Client: How does an antibody grip a surface full of prolines and other nonpolar residues, with few side chains available for hydrogen bonds or salt bridges? That is the problem posed by this site on BcpO, a CDI system lipoprotein from Burkholderiaceae.

The target sequence is: MRNRLKQRCVVLALFALLAACQNVPPNAPPMPPPKPEMQPVLPNTFWVMGYWRWSGTQWTWIPGHLAPKP

The starting antibody Fv is: VH: QVQLQQSGAELVRPGASVTLSCKASGYTYTGAVIHWVKQTPVHGLEWIGTILLYYGITAYNQKFKGKAILTAGKSSSTAYMELRSLTSEDSAVYYCTGPYGTFQYWGQGTLVTVSA VL: DVVMTQTPLSLPVSLGDQASISCRSSQSLLHSNGNTYLHWYLQKPGQSPNLLIYKVSGRYSGVPDRFSGSGSGTDFTLKISRVEAEDLGVYFCSQQVGVPITFGGGTKLEIK

Here is the predicted structure of the unmutated complex.
């Protein structure tokens, strides 16, 4: 059984843009649109946007989170 | 899924300290953002402070600085709150809430009773 | 500190009625990022609070569509189109535009 996966780079939104590469099968359903998020604010933090990750069988939403400002 | 499990009720004497715990599970990022909230009939809901568990970074309501100390456990899945120099004003239900940075999920609450 | 004022303190209703709860803030809850950080919670009898509405009008996962939020700036409203027994309890608004994070005093929704 052969898993021919197409590696796809995920571009995350706005100022938290990350080029993330994933192994996605050629016949996988299209990646869904990003989910709306609360994007909470706290002093000395910034919001890292959520993204879709391929689990091996389906798209799984990875929620965003707060991280400290550099 | 997401669960915040708090430690059990505390009966303590004035002047002592107590440490409450909150274990966060069922989420998929590197650490939780845990807020602590005090509830009394007189003052309602009061935000005490916040901890970013993975980073150990805290923010406090100025009203509770010196009263409450927020720390993270070794695994970055457990939040602790120490309440110092207890008085009857500290008798309350204390909630932990998070973990995504807003108050999405709440623990079951911990009743603290300060009694002479 | 941002002061959150809720009215009414108590809201008696009959099952099936529409209910409306007001929340006013002492400062605008609009953040420079374009979001308005006003949230609504329900604390049912004997339970912890639960998130209902985030950022004015977003229903949280599992919240029935009979709950709706509206408003802007400093004036906000939560509506329940048809009150059910499971909706009874105390409703809180909260702001998270800045620290300290603050809550309204609560509105008790109860049966007449």
């Amino acid at each position: 059984m052969r898993n021919r996966l197409k590696q796809r780079c995920v571009v995350l939104a706005l100022f938290a843009l990350l080029a993330a590469c994933q192994n996605v099968p050629p016949n996988a359903p299209p990646m869904p649109p990003p989910k709306p998020e609360m994007q909470p604010v706290l002093p000395n933090t910034f919001w890292v946007m959520g993204y879709w990750r391929w689990s091996g069988t389906q798209w799984t939403w990875i929620p965003g989170h707060l991280a400290p400002k550099p | 899924q997401v669960q915040l499990q708090q430690s059990g009720a505390e009966l303590v004497r004035p002047g002592a300290s107590v440490t409450l715990s909150c274990k966060a599970s069922g989420y998929t990022y590197t650490g939780a953002v845990i807020h602590w909230v005090k509830q009394t009939p007189v003052h309602g809901l009061e935000w005490i402070g916040t901890i970013l568990l993975y980073y150990g970074i805290t923010a406090y309501n100025q009203k509770f600085k010196g009263k409450a100390i927020l720390t993270a456990g070794k695994s970055s899945s457990t939040a602790y709150m120490e309440l110092r120099s207890l008085t009857s004003e500290d008798s309350a239900v204390y909630y932990c809430t998070g973990p995504y940075g807003t108050f999405q999920y709440w623990g079951q609450g911990t009743l603290v009773t300060v009694s002479a | 500190d941002v002061v959150m004022t809720q009215t009414p303190l108590s809201l008696p209703v009959s099952l099936g009625d529409q209910a409306s709860i007001s929340c006013r803030s002492s400062q605008s809850l609009l953040h420079s990022n374009g979001n308005t950080y006003l949230h609504w919670y329900l604390q049912k009898p004997g339970q912890s609070p639960n998130l209902l509405i985030y950022k004015v009008s977003g229903r949280y996962s599992g919240v029935p569509d009979r709950f709706s939020g509206s408003g802007s700036g400093t004036d906000f409203t939560l509506k329940i189109s048809r009150v059910e027994a499971e909706d009874l309890g105390v409703y809180f608004c909260s702001q998270q535009v800045g620290v300290p994070i603050t809550f309204g005093g609560g509105t008790k929704l109860e049966i007449k």

Consultant: The starting model spans two stretches of the target. The light chain mainly covers a loop from Glu37 to Pro43, while the heavy chain meets Met38 in that loop, along with Pro63, His65, Leu66 and Pro68. Every effect on binding described here comes from calculation rather than experiment, as does every structure. Numbering is sequential along each chain, with no antibody numbering scheme. Residues marked heavy or light are the antibody's, and the rest are the target's.

Client: What happens with heavy tyrosine 55 to phenylalanine and light asparagine 35 to aspartate?

Consultant: Predicted affinity decreases sharply. Heavy Tyr55 in CDR-H2 originally rests on Pro68, and light Asn35 in CDR-L1 grazes Gln39. The mutations remove a hydroxyl and add a negative charge, but this design has no reliable pose, and neither can be singled out.

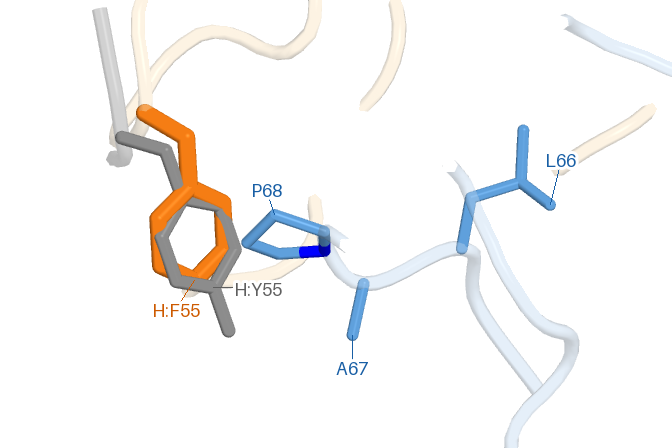
Heavy tyrosine 55 to phenylalanine is shown with the old side chain gray, the new one orange, and target Leu66, Ala67 and Pro68 blue. In every panel, a dashed line is a polar contact in that particular model; only those that persist from model to model count as bonds in the text.

Client: And heavy glycine 101 to serine?

Consultant: That design is expected to be a weaker binder. Heavy Gly101 in CDR-H3 lies just within reach of Pro40 and Leu66. The serine's placement is uncertain, but the position may lack room for a side chain or need glycine's unusual backbone angles.

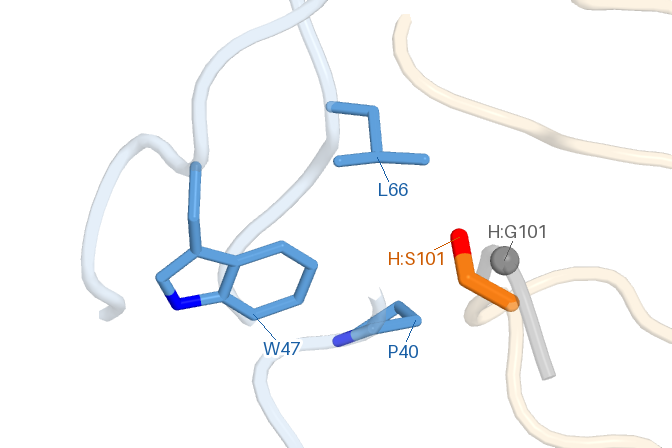
Heavy glycine 101 to serine appears with target Pro40, Trp47 and Leu66.

Client: What about heavy tyrosine 29 to phenylalanine, heavy tyrosine 100 to aspartate and light valine 99 to aspartate?

Consultant: The combination comes out far behind in the prediction. The original residues, in CDR-H1, CDR-H3 and CDR-L3, lie against His65, Pro63 and Pro43 respectively. No dependable pose emerges, though carboxylates facing proline rings would plausibly lose water without gaining a partner.

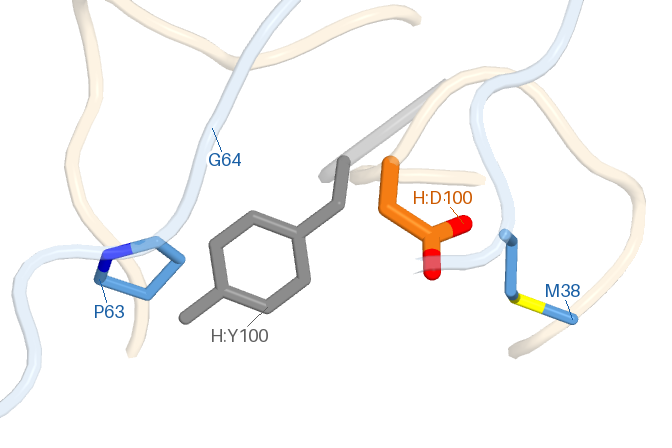
Heavy tyrosine 100 to aspartate is drawn with target Met38, Pro63 and Gly64.

Client: How do light tyrosine 37 to phenylalanine, light glutamine 96 to glutamate and light valine 99 to aspartate fare?

Consultant: They are computed to be unfavorable, so the start remains the running best. There, light Tyr37 in CDR-L1 hydrogen-bonds to the Gln39 backbone and contacts Val41, while light Gln96 in CDR-L3 skims Pro40, Val41 and Leu42. The new contacts are unresolved. Added charge beside this nonpolar stretch, including at Pro43, is a possible cause.

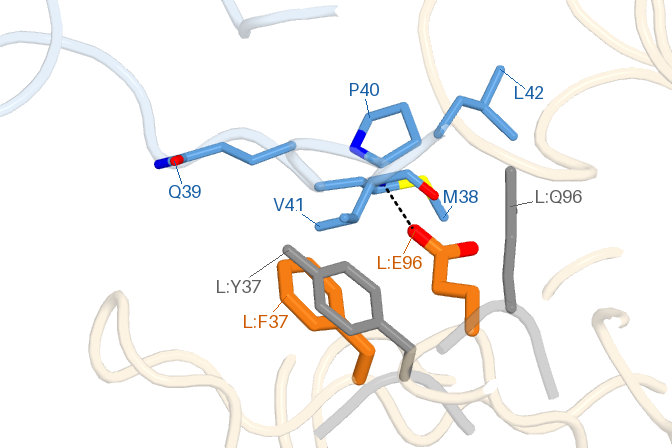
Light tyrosine 37 to phenylalanine and light glutamine 96 to glutamate appear with target Met38 through Leu42.

Client: What does heavy proline 99 to aspartate do?

Consultant: Predicted affinity increases, making this the running best. Heavy Pro99 in CDR-H3 has no steady target contact, and the aspartate only brushes Met38 and Pro40. Elsewhere, heavy Gly101 gains a backbone-to-backbone hydrogen bond with Met38, light Asn35 bonds to Gln39, and heavy Thr102 shifts from Met38 to Glu37. Heavy Tyr29 leaves His65, and heavy Gln104 leaves Met38. Removing the rigid proline probably lets the loop settle differently.

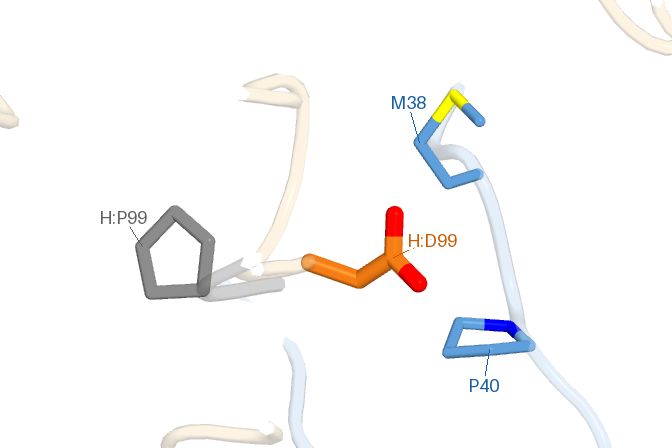
Heavy proline 99 to aspartate is shown with target Met38 and Pro40, the old binder laid onto the new pose.

Client: And heavy tyrosine 55 to threonine?

Consultant: Predicted affinity is about the same, and the mutation is not kept. The ring's contacts with Ala67 and Pro68 disappear, while light His39 gains one with Met38. The ring seems dispensable.

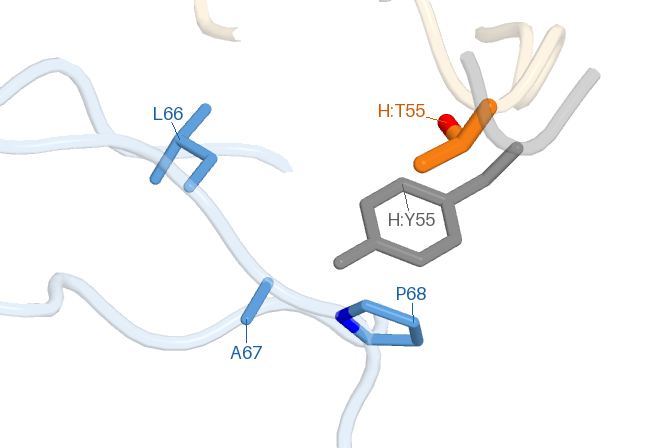
Heavy tyrosine 55 to threonine appears with target Leu66, Ala67 and Pro68.

Client: What about heavy tyrosine 55 to asparagine, light tyrosine 54 to proline and light lysine 55 to histidine?

Consultant: The modelled interaction gets stronger, and all three are carried forward. Light Pro54, in the framework, preserves the tyrosine's contact with Met38. Light His55 in CDR-L2 also stays against Met38 and bonds to its backbone, whereas the lysine bonds to that of Glu37. Heavy Asn55 hardly reaches Pro68, but heavy Val33, Leu52 and Tyr54 gain packing against target Pro40, Leu42 and His65 respectively. The credit belongs to the set.

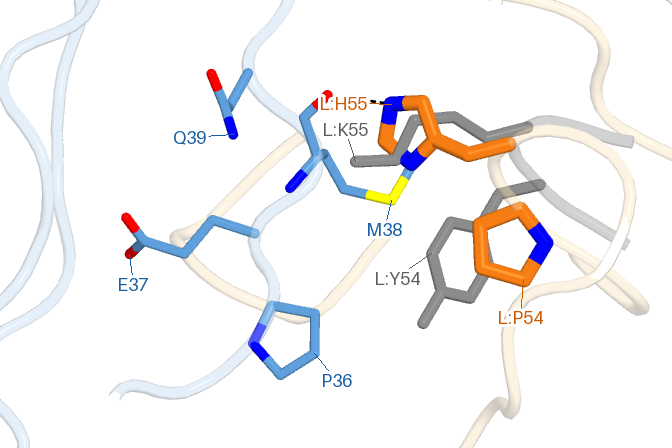
Light lysine 55 to histidine and light tyrosine 54 to proline are drawn with target Pro36 through Gln39.

Client: How about heavy tyrosine 100 to tryptophan with light histidine 39 to glycine?

Consultant: This is expected to be a much weaker binder. In the running best, heavy Tyr100 covers Pro63 and light His39 in CDR-L1 touches Met38. Without a trustworthy new pose, crowding by the larger ring and a gap beside the methionine are both only possibilities.

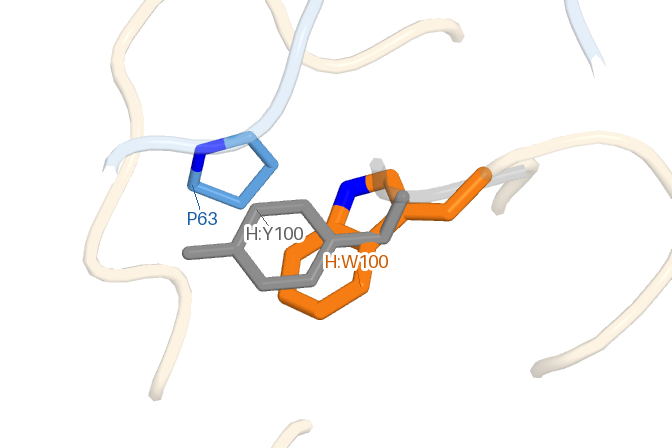
Heavy tyrosine 100 to tryptophan is shown with target Pro63.

Client: And heavy valine 33 to isoleucine with light histidine 55 to arginine?

Consultant: The pair comes out behind in the prediction. Heavy Ile33 in CDR-H1 keeps the valine's contacts with Pro40 and Leu66. Light Arg55 keeps those with Met38 and adds a bond to the Glu37 backbone. However, heavy Leu52 loses Leu42, heavy Thr102 loses Pro36, and light Asn35 loses its bond to Gln39. Larger side chains may fit locally while disturbing the wider interface.

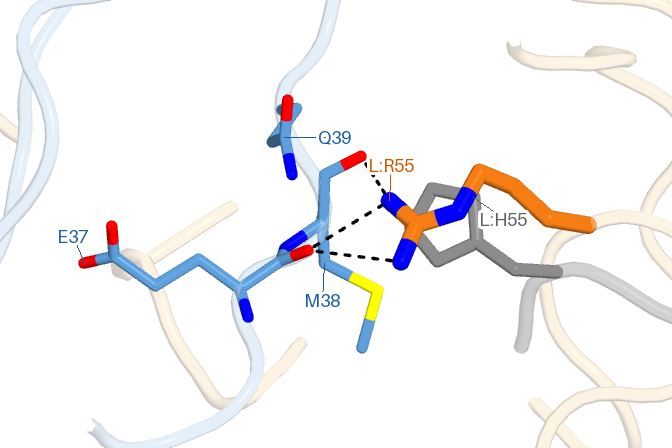
Light histidine 55 to arginine appears with target Glu37, Met38 and Gln39.

Client: What follows from light histidine 55 to asparagine?

Consultant: The modelled interaction gets weaker. The histidine's packing and backbone bond at Met38 give way to glancing contacts with Glu37 and Met38. Contacts elsewhere with Pro63, Pro36 and Gln39 also go. The small amide apparently cannot stand in for the ring.

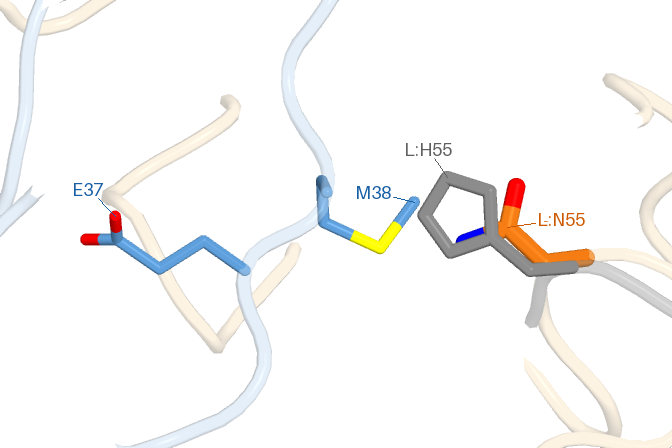
Light histidine 55 to asparagine is drawn with target Glu37 and Met38.

Client: What about heavy glycine 101 to threonine and light asparagine 33 to tyrosine?

Consultant: Predicted affinity decreases steeply. In the running best, heavy Gly101 pairs its backbone with Met38, and light Asn33 in CDR-L1 just reaches Gln39. The new arrangement is uncertain. A branched side chain could obstruct the backbone pairing, though the tyrosine may contribute.

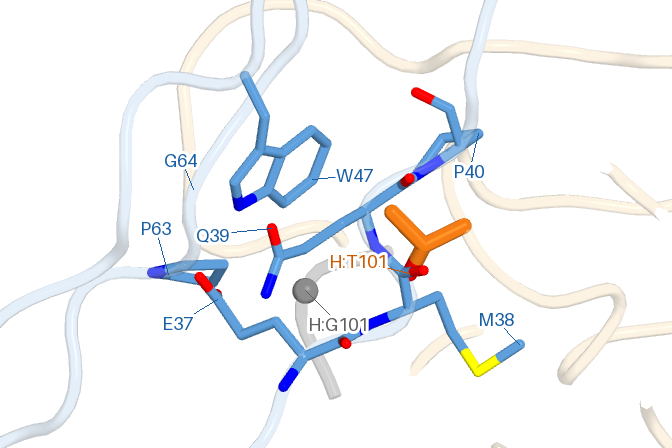
Heavy glycine 101 to threonine is laid onto the earlier design's pose, with target Glu37 through Pro40, Trp47, Pro63 and Gly64.

Client: And heavy tyrosine 54 to phenylalanine, heavy aspartate 99 to serine and light tyrosine 37 to tryptophan?

Consultant: Together they are computed to be highly unfavorable. Beforehand, heavy Tyr54 in CDR-H2 leans on His65 and bonds to the Leu66 backbone, heavy Asp99 meets Pro40, and light Tyr37 bonds to the Gln39 backbone. Lost hydroxyls or added bulk could matter, but there is no reliable pose to settle it.

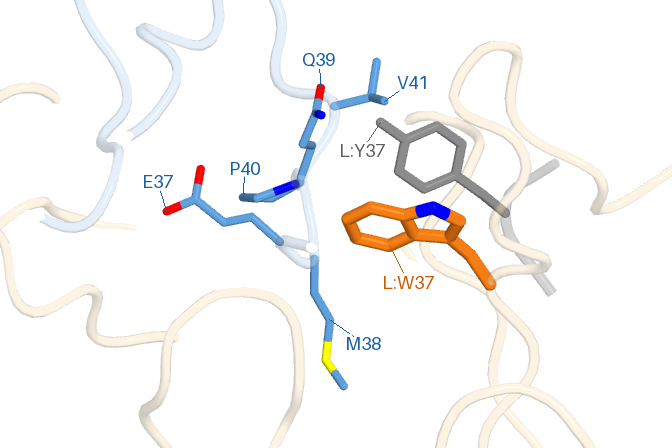
Light tyrosine 37 to tryptophan appears with target Glu37 through Val41.

Client: How do heavy leucine 52 to aspartate and heavy phenylalanine 103 to valine compare?

Consultant: They come out about level in the prediction, so the running best stands. In CDR-H2, heavy Asp52 gives up the leucine's packing on Leu42 and Leu66. Heavy position 103 in CDR-H3 only grazes Met38 either way. Heavy Asn55 takes over from heavy Tyr54 in bonding to the Leu66 backbone, and heavy Ile57 reaches Thr45, which may offset the losses.

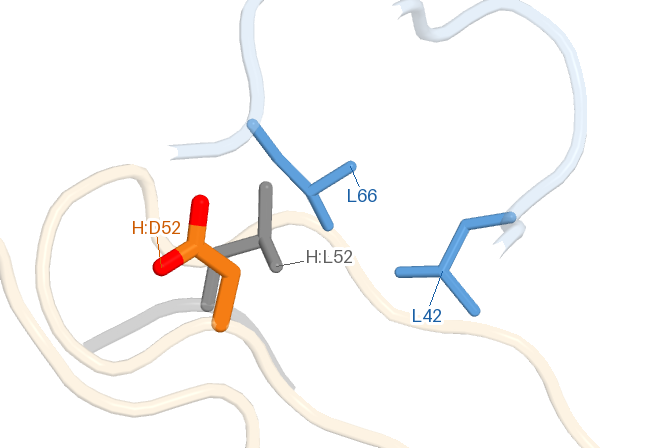
Heavy leucine 52 to aspartate is shown with target Leu42 and Leu66.

Client: What about heavy isoleucine 57 to proline with heavy glycine 101 to alanine?

Consultant: The modelled interaction gets far weaker. Heavy Ile57 in CDR-H2 normally sits on Pro68, and heavy Gly101 bonds to Met38. The new design cannot be placed with confidence. Even a methyl group may be too much at heavy position 101, consistent with serine and threonine, although proline could also distort its own loop.

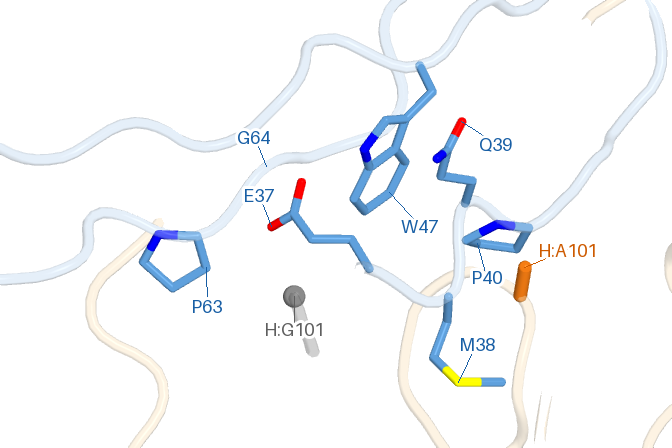
Heavy glycine 101 to alanine is laid onto the earlier design's pose, with target Glu37 through Pro40, Trp47, Pro63 and Gly64.

Client: And heavy alanine 32 to leucine with heavy threonine 102 to aspartate?

Consultant: This design is expected to be a stronger binder and becomes the running best. Heavy position 32 in CDR-H1 has no steady target contact before or after. In CDR-H3, the threonine's packing on Lys35, Pro36 and Glu37 gives way to faint contacts with Pro36, Glu37 and Met38. Heavy Tyr29 gains Ile62 and Pro63, while heavy Val33 loses Leu66. These contacts do not clearly explain the gain.

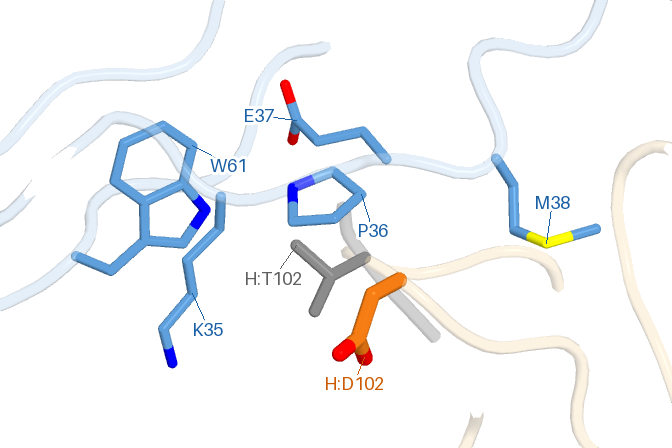
Heavy threonine 102 to aspartate appears with target Lys35 through Met38 and Trp61.

Client: What happens with heavy phenylalanine 103 to arginine and light tyrosine 37 to phenylalanine?

Consultant: Predicted affinity is essentially unchanged, and neither is kept. Heavy Arg103 remains at the fringe of Met38. Light Phe37 loses the bond to the Gln39 backbone but still lies against Gln39 and Val41, suggesting that the hydroxyl is not essential here.

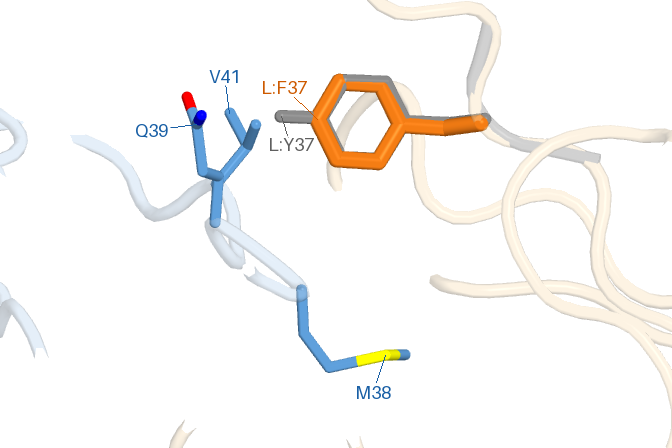
Light tyrosine 37 to phenylalanine is drawn with target Met38, Gln39 and Val41.

Client: And heavy phenylalanine 103 to histidine?

Consultant: It is computed to be roughly neutral, leaving the running best in place. Either ring scarcely reaches Met38, and a new contact between heavy Thr30 and His65 brings no clear benefit. The position appears tolerant.

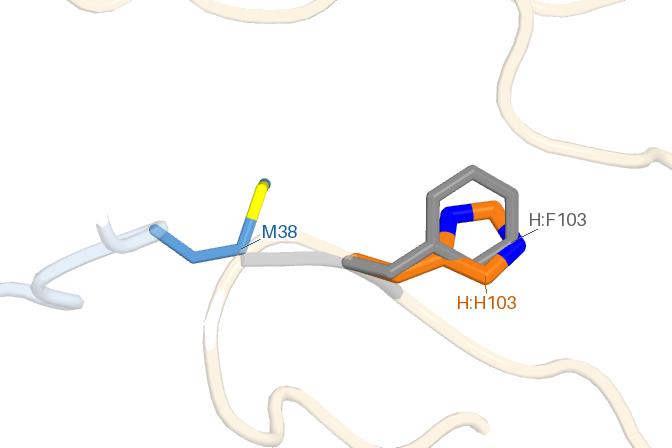
Heavy phenylalanine 103 to histidine is shown with target Met38.

Client: What about heavy tyrosine 100 to aspartate, light asparagine 35 to glycine and light tyrosine 37 to phenylalanine?

Consultant: That design comes out far behind in the prediction. Heavy Asp100 no longer covers Pro63, and both light mutations remove hydrogen bonds to Gln39, although light Phe37 keeps its packing. Heavy Asp102 gains a bond to Trp61 but approaches the like-charged Glu37, and heavy-chain contacts with Ile62, Pro40 and His65 vanish. The cost probably reflects loosening on both stretches of the target.

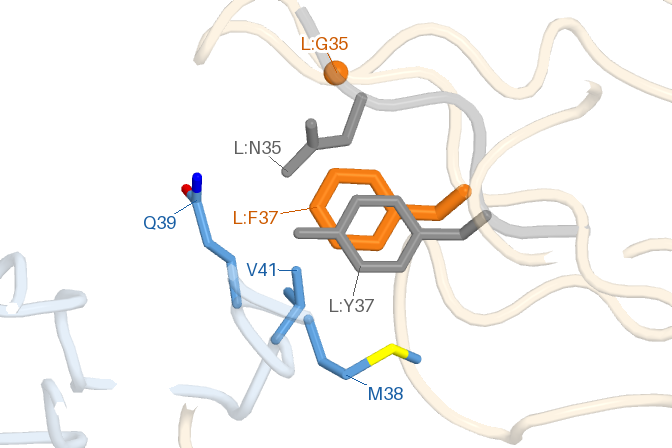
Light tyrosine 37 to phenylalanine and light asparagine 35 to glycine appear with target Met38, Gln39 and Val41.

Client: Which design is best overall?

Consultant: It combines heavy alanine 32 to leucine, heavy tyrosine 55 to asparagine, heavy proline 99 to aspartate, heavy threonine 102 to aspartate, light tyrosine 54 to proline and light lysine 55 to histidine. Its predicted affinity is far above the start's, and its interface is modelled with confidence.

Its sequence is: VH: QVQLQQSGAELVRPGASVTLSCKASGYTYTGLVIHWVKQTPVHGLEWIGTILLYNGITAYNQKFKGKAILTAGKSSSTAYMELRSLTSEDSAVYYCTGDYGDFQYWGQGTLVTVSA VL: DVVMTQTPLSLPVSLGDQASISCRSSQSLLHSNGNTYLHWYLQKPGQSPNLLIPHVSGRYSGVPDRFSGSGSGTDFTLKISRVEAEDLGVYFCSQQVGVPITFGGGTKLEIK

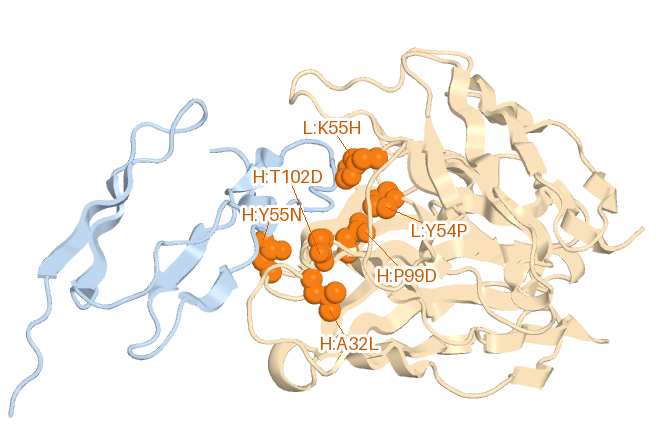
The whole final complex shows the target pale blue, the binder pale orange, and side chains that differ from the start as orange spheres.

Client: So what does this target want from a binder?

Consultant: The predictions favor nonpolar packing combined with hydrogen bonds to the target's backbone. Met38 is central, surrounded by light His39, Leu51, Pro54 and His55 and by heavy Asp99, with its backbone bonded to light His55 and heavy Gly101. Aspartate is preferred to proline at heavy 99, glycine is preferred at heavy 101, and histidine to asparagine at light 55.

Along the same loop, the favored design offers Gln39 an amide at light 35 and a tyrosine-sized ring at light 37, and sets valines at heavy 33 and light 99 against Pro40 and Pro43. On the other stretch, heavy Tyr29 and Tyr100 cover target Pro63, heavy Tyr54 meets His65 and the Leu66 backbone, and heavy Ile57 rests on Pro68. Heavy positions 55 and 103 look more forgiving.

The predictions argue against adding a side chain at heavy 101. Less certainly, because those mutations come in groups, they also disfavor aspartate facing prolines at heavy 100 or light 99, and tryptophan at heavy 100 or light 37.